# Fitting a helical minibinder to a Spo0A homolog

The site on this target, a stage 0 sporulation protein A (Spo0A) homolog from Bacillota, poses a problem of mixed chemistry. Its helices present leucine, isoleucine and methionine side chains, with serines among them and acidic and basic residues close by. A binder has to cover the nonpolar surface without stripping water from polar groups and leaving them unpaired.

Target sequence: MINIVIVDDDALIRESLKIILSMKENLNIIGTFDNALKAMGECKKQPIDIVLLDVRMPIINGVEATKEFVKFKNTKVIILTTFDEDEYVREGIRNGASGYLLKNTPPEEIVDAINLVYRGNNVYGREIIDKLKESLENKTTIDKTLFTERELQIMELISEGLSNKEISNRLFISEGTVKNYISSILSKTSLNHRTQIAIYYLKGRM

The starting design is a 71-residue minibinder that lays two helices against this site.

Starting sequence: SFEGLSPEEREAKKARLRPVARSAIAQLVPLLRGPLMRGAMGLDPPAKTERNSFWLNNLLGYIRRSLAKVQ

In silico complex, binder last:
């Protein structure tokens, strides 16, 4: 028997997962909880093997809660997340999650992941693996020695969402001069649009 | 899984699973009405409605596949 708790602030997800997982004779759903603190309380009362854990929850998010759940002996965490939460993927794995799946993962595959994690494996969805690969391949560092101090100032203000007029007022230069700096930045970076300048600058700071 | 079973073993497994699958589907289907209605009426935040759509589609797929397995 694999002792499981389900932690998700969405009642549909909690109730449907409980129904689906309860169909498996080797799975024992100890409880469902709408926040991680309640689930940690259950982990203190009895051994829990697997925590199915949402990321976006009130009070304590699932990435932070993973740190606490893995402190319980033999407790493994499987994170279930949406597409728009991929900024937490690296930190969730760093914090000790043994599984990381998207919520579009078929329930049959969620069951398979539970069994594999219980046996001591790590399980990551294909989309999660692809995002980790993309993060590693697309990491860039801006070379600030390519730009004048004024060009760096303009790149920063573009990244803050300022218009050419707002930049001209902030730096005490004409809008025509601002446009000339932007053209120089685009030429140096081989970019085609000022929005790309904002992204280029922000990725260099990350 | 049904893989590697004889036709007789496969039908016996389907017969055991059929009432369980039907019971689970009967419990799941009513859960769909509330979230679908709230989404259509704009009662939930847009980000929650979008997340529910992913899970709702996942549940519908599960129901369809579970029915197909035991037919």
């Amino acid at each position: 028997m694999i002792n499981i708790v389900i932690v998700d602030d969405d009642a549909l997800i909690r109730e449907s997962l409980k129904i689906i997982l309860s169909m498996k004779e080797n799975l024992n759903i100890i409880g469902t909880f709408d926040n991680a603190l309640k689930a940690m309380g259950e982990c203190k009362k009895q051994p829990i093997d697997i925590v199915l854990l949402d990321v976006r929850m009130p009070i304590i998010n699932g990435v932070e809660a993973t740190k606490e759940f893995v402190k319980f002996k033999n407790t493994k965490v499987i994170i279930l997340t949406t597409f728009d939460e991929d900024e937490y993927v690296r930190e969730g794995i760093r914090n000790g999650a043994s599984g990381y799946l998207l919520k579009n993962t078929p329930p049959e595959e969620i069951v398979d992941a539970i069994n594999l994690v219980y046996r001591g494996n790590n399980v990551y969805g294909r989309e999660i693996i692809d995002k980790l690969k993309e993060s590693l391949e697309n990491k860039t560092t801006i070379d600030k020695t390519l730009f004048t101090e004024r060009e760096l100032q303009i790149m920063e203000l573009i990244s803050e969402g300022l218009s050419n007029k707002e930049i001209s007022n902030r730096l005490f230069i004409s809008e025509g001069t601002v446009k000339n700096y932007i053209s120089s930045i685009l030429s140096k970076t081989s970019l085609n649009h000022r929005t790309q300048i904002a992204i280029y600058y922000l990725k260099g700071r990350m | 899984s049904f893989e590697g079973l004889s036709p007789e073993e496969r039908e016996a497994k389907k017969a055991r699973l059929r009432p369980v699958a039907r019971s689970a589907i009967a419990q799941l289907v009513p859960l769909l009405r509330g979230p679908l209605m709230r989404g259509a009426m704009g009662l939930d935040p847009p980000a929650k409605t979008e997340r529910n759509s992913f899970w709702l589609n996942n549940l519908l797929g599960y129901i369809r596949r579970s029915l197909a397995k035991v037919q």

All structures described here, and all gains, losses and ties in binding, are computational estimates rather than measurements. Each candidate is made from the best design so far and compared with it.

## The aromatic and charged contacts of helix 2

The first candidate changes W to L at position 55, in helix 2 of the binder. The tryptophan lies against target residues L12, I13, L17 and K103 and forms a hydrogen bond with target S16. Carrying this mutation, the binder is predicted to attach less firmly. No reliable bound arrangement emerges, so the leucine's contacts are unknown. Leucine is smaller and its side chain cannot form a hydrogen bond, which probably costs both packing and a polar anchor. W55 stays.

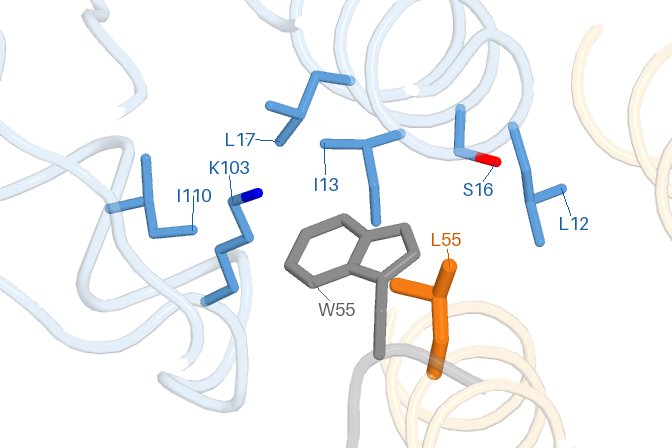
W to L at position 55, with the old side chain in gray, the new one in orange, and target residues L12, I13, S16, L17, K103 and I110 in blue. These views use one predicted model apiece and draw its polar contacts as dashes; the text goes by what most predictions agree on, which may be fewer bonds.

Farther along helix 2 comes R to H at position 65, where the arginine forms a salt bridge with target E108. Against the best design so far, predicted binding is far weaker. The complex cannot be modelled with confidence. Histidine is shorter than arginine and mostly uncharged near neutral pH, so loss of the ion pair is a plausible cause. The arginine is kept.

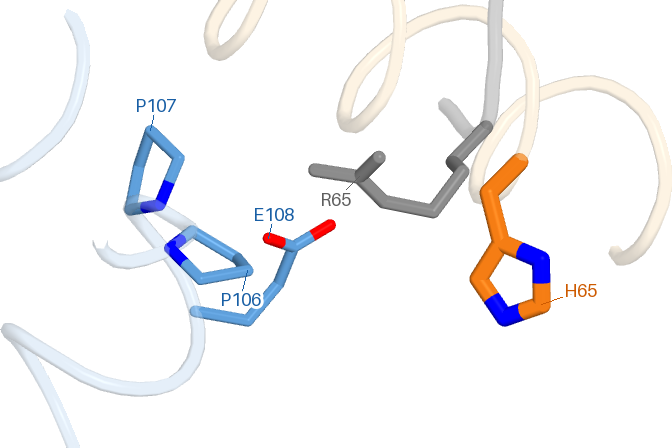
R to H at position 65, overlaid on the earlier design's pose beside target P106, P107 and E108.

## Along both binder helices

In helix 1, the next mutation is L to F at position 31. The leucine rests against target E15 and S16. The computed result is much weaker binding, and the candidate has no dependable placement on the target. Both side chains are hydrophobic, which points to shape as the likely problem: a broad, rigid ring may not fit where leucine meets the target helix. L31 remains.

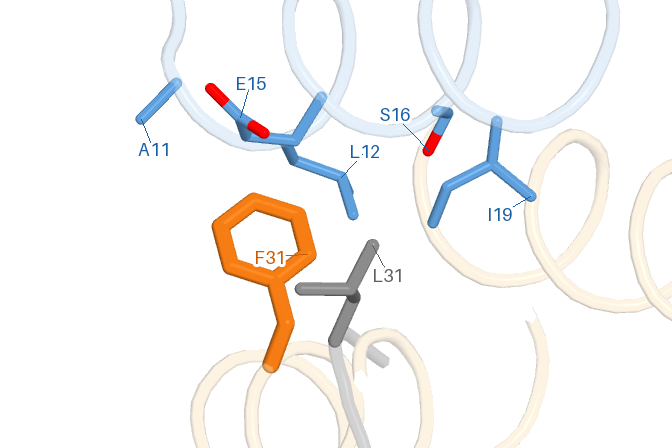
L to F at position 31, with target A11, L12, E15, S16 and I19.

Back on helix 2, a candidate changes Y to V at position 62. The tyrosine spans target I20, M23, P107 and E108, which belong to two different helices. This variant is predicted to bind far less avidly than the best design so far. Its bound geometry is uncertain, but a short valine presumably cannot bridge the same distance, and its branching near the backbone is less suited to a helix. Y62 is retained.

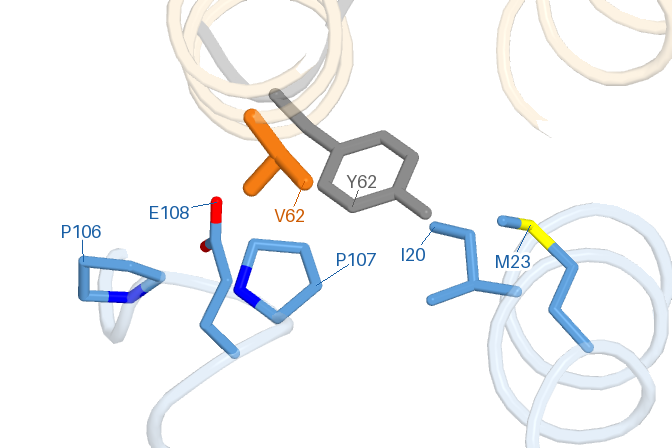
Y to V at position 62, overlaid on the earlier design's pose with target I20, M23, P106, P107 and E108.

The next candidate has R to K at position 51, a helix 2 residue that leans on target T82. With this mutation, the binder is expected to attach about as firmly as before. The lysine forms salt bridges with target D8, D9 and D54 and touches target I13, but it also sits near the positive charge of target K103. Repulsion and the cost of removing water from charged groups may offset the new ion pairs. The mutation is not carried forward.

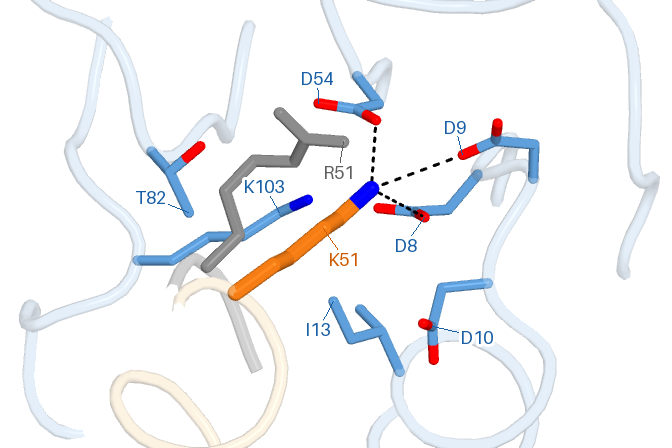
R to K at position 51, with target D8, D9, D10, I13, D54, T82 and K103.

Another candidate changes L to Y at position 31, again replacing the helix 1 leucine that contacts target E15 and S16. Compared with the best design so far, it is far weaker in predicted binding, and no trustworthy structure of the complex results. Tyrosine and phenylalanine fare alike here, suggesting that the bulk of their shared ring matters more than the hydroxyl group. The starting design is still the best so far.

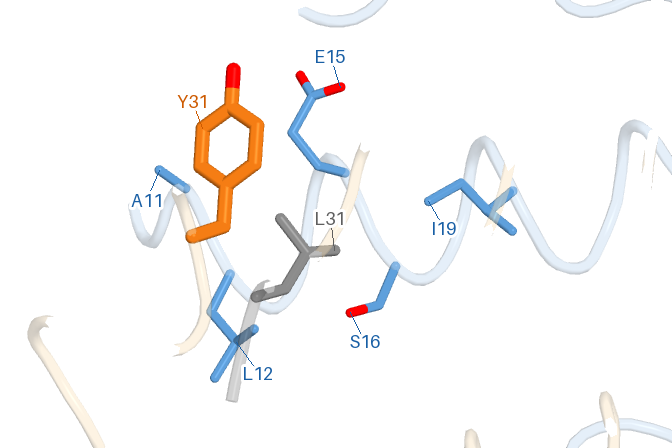
L to Y at position 31, with target A11, L12, E15, S16 and I19.

## Around target M23, S16 and E108

The next mutation is A to I at position 21, in helix 1, where the alanine only grazes target M23. Computed binding is much tighter. The isoleucine now packs against M23. Elsewhere, binder N52 gains contact with target L12, while binder L59 loses contact with target S16. The larger hydrophobic side chain probably fills space beside the methionine, and the distant changes suggest a small shift in how the binder sits. This candidate becomes the best design so far, and I21 is carried forward.

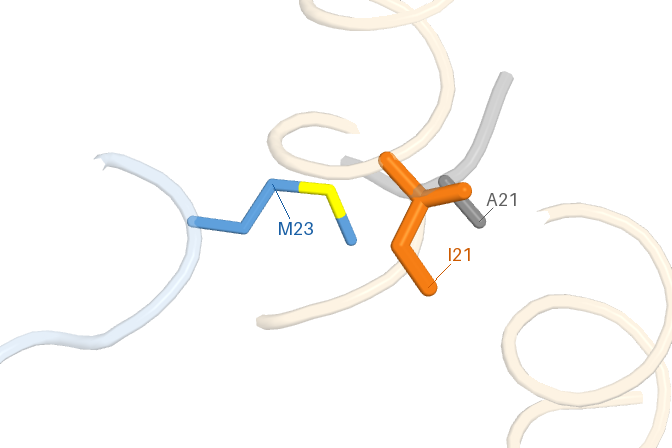
A to I at position 21, beside target M23.

On that background, a candidate changes W to Y at position 55. The tryptophan still contacts target L12, I13, L17 and K103 and hydrogen bonds to S16. The variant is predicted to bind less avidly than the best design so far. Tyrosine keeps a hydrogen bond to target S16 and packs against I13 and S16, but no longer engages L12, L17 or K103. Binder N52 also leaves target L12, and binder N58 trades a hydrogen bond to the backbone of target T105 for one to that of N104. Together with the leucine result, this suggests that the position needs the breadth of the tryptophan ring, and that a hydrogen bond alone is not enough. W55 stays.

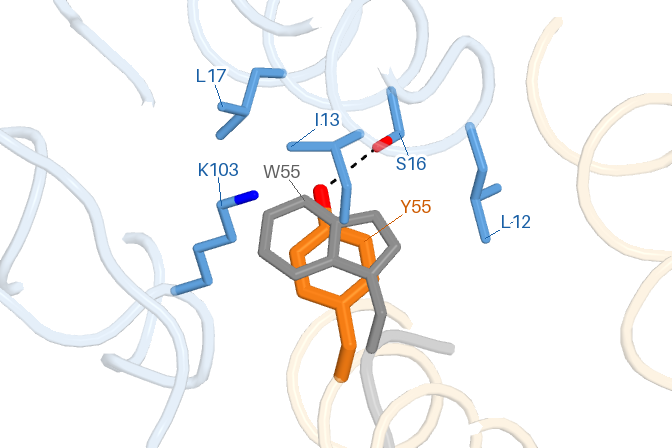
W to Y at position 55, with target L12, I13, S16, L17 and K103.

Toward the end of helix 2 comes S to E at position 66. The serine makes only marginal contact with target M23. Carrying glutamate, the binder is predicted to hold on with roughly equal firmness. The new side chain lies against M23 and forms a salt bridge with target K24. These added contacts bring no clear benefit, perhaps because an ion pair at the rim competes with water and restrains flexible side chains. S66 is kept.

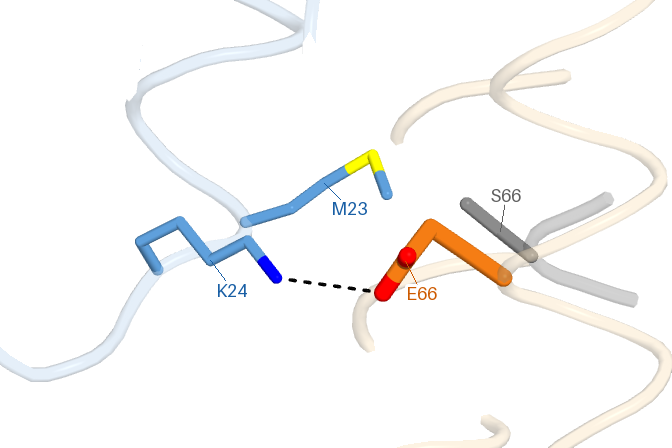
S to E at position 66, with target M23 and K24.

R to H at position 65 now appears in the design containing I21, where the arginine still pairs with target E108. Set against the best design so far, modelled binding is weaker. The histidine scarcely reaches E108, and binder I21 loses its packing against target M23. The penalty is smaller than in the starting design, possibly because this background is more tolerant, but both results fit a need for a long, positively charged side chain. R65 remains.

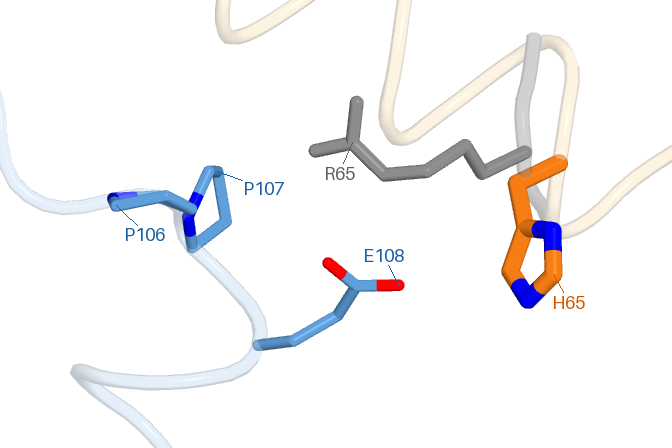
R to H at position 65, with target P106, P107 and E108.

The next candidate changes I to A at position 63, a helix 2 residue that presses against target M23. Computed binding is much tighter. The alanine still contacts M23, and the changes in contacts occur elsewhere. Binder K48 gains a salt bridge and binder N52 a hydrogen bond, both with target D10, while binder W55 reaches target I110. In exchange, binder V20 leaves target M23, W55 leaves target L12, and binder N58 loses its hydrogen bond to the backbone of target T105.

One interpretation is that isoleucine crowds the region around the methionine, and that a smaller nonpolar side chain lets helix 2 settle more favorably along its length. The design with I21 and A63 becomes the best so far.

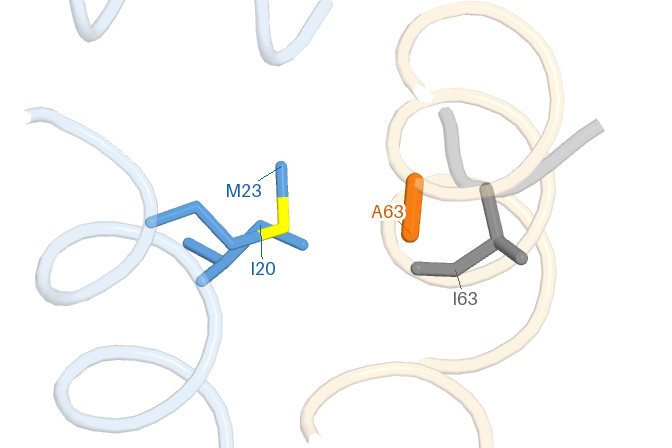
I to A at position 63, with target I20 and M23.

## The flanks of helix 1

A candidate changes V to T at position 29, where the valine has no persistent contact with the target. This variant is predicted to bind about as well as the best design so far. Threonine makes no lasting contact either, so adding a hydroxyl group while keeping a similar shape probably leaves the interface undisturbed. V29 is kept.

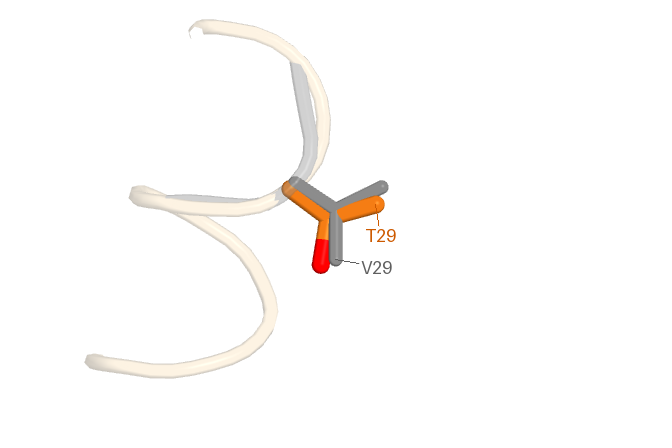
V to T at position 29, with no target residue near enough to be drawn.

Next is L to V at position 36, another residue without a consistent partner on the target. With valine, the binder is expected to attach with much the same firmness. The shorter side chain also stays out of the interface, which likely explains the tolerance, even though the neighboring binder residue P35 touches target L12. The mutation is not carried forward.

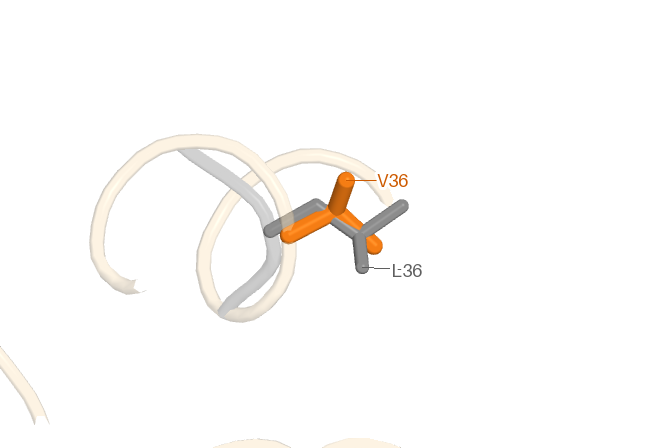
L to V at position 36, with no target residue close enough to show.

## Around target M23 and the adjoining loop

In helix 2, the next mutation is A to E at position 63, where the alanine sits against target M23. Relative to the best design so far, predicted binding is far weaker. The candidate cannot be placed reliably on the target. Glutamate probably brings back bulk and puts a charge into nonpolar surroundings. That reading fits the three residues seen at this position, of which small, uncharged alanine fares best. A63 stays.

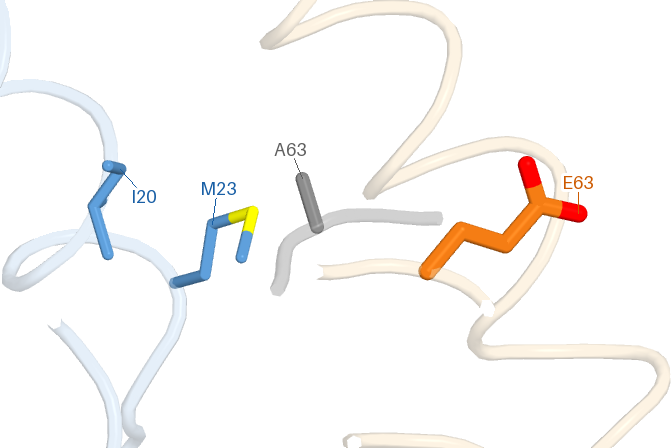
A to E at position 63, with target I20 and M23.

Early in helix 1, a candidate changes K to A at position 13. The lysine only brushes E25, in a loop of the target. Computed binding is essentially unaltered. Alanine has no steady partner on the target, and the lysine's glancing contact presumably contributes little despite the opposite charges. K13 is retained.

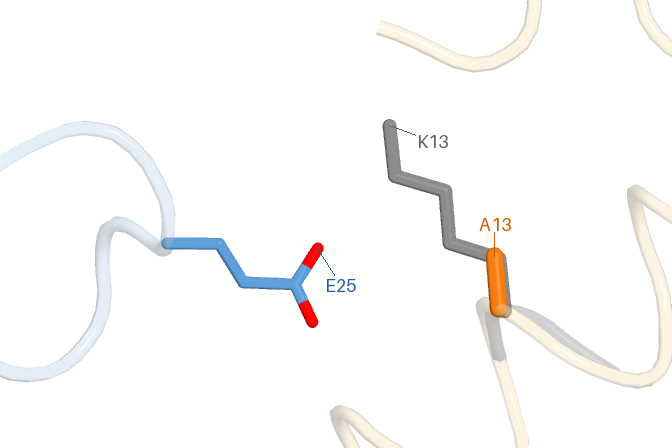
K to A at position 13, with target E25.

## What this target wants from a binder

The best design overall carries A to I at position 21 and I to A at position 63. It is predicted to bind far more tightly than the starting design, and its interface is modelled with confidence.

Final sequence: SFEGLSPEEREAKKARLRPVIRSAIAQLVPLLRGPLMRGAMGLDPPAKTERNSFWLNNLLGYARRSLAKVQ

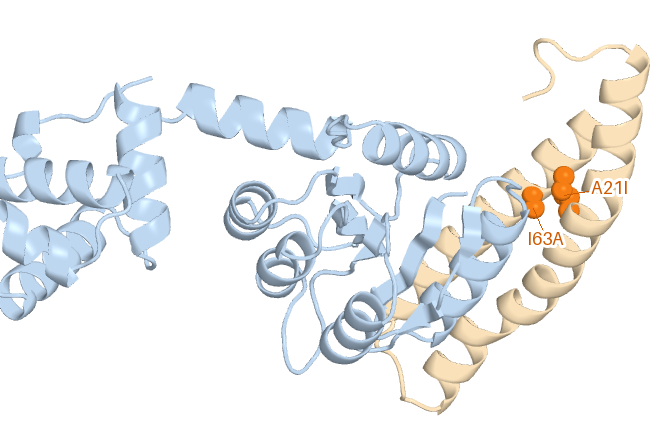
The whole final complex, with the target in pale blue, the binder in pale orange, and the side chains that differ from the start as orange spheres.

The predictions favor large aromatic side chains at two positions on helix 2. Binder W55 covers target I13, L17, K103 and I110 while hydrogen bonding to S16, and binder Y62 stretches from target I20 and M23 to P107, E108 and V111. Binder leucines 28, 31, 56 and 59 add further packing. Of these, only position 31 is varied, and there leucine is strongly preferred to either aromatic replacement.

Around target M23, the favored size depends on the position: a substantial hydrophobic side chain such as isoleucine at binder position 21, and a small nonpolar one such as alanine at 63. The benefit of A63 is seen only with I21 already present, so the two may not act independently.

Among the charged contacts, binder R65 paired with target E108 has the clearest support. Binder K48 and N52 also meet target D10, and binder R16 pairs with target E25, but no candidate isolates their contributions. New salt bridges from binder positions 51 and 66 leave predicted binding about the same, as do the mutations at the peripheral positions 13, 29 and 36.

The predictions therefore favor keeping W55, Y62, L31 and R65 together with I21 and A63 in the binder, while avoiding smaller side chains at 55 and 62, aromatic rings at 31, histidine at 65, and bulk or negative charge at 63.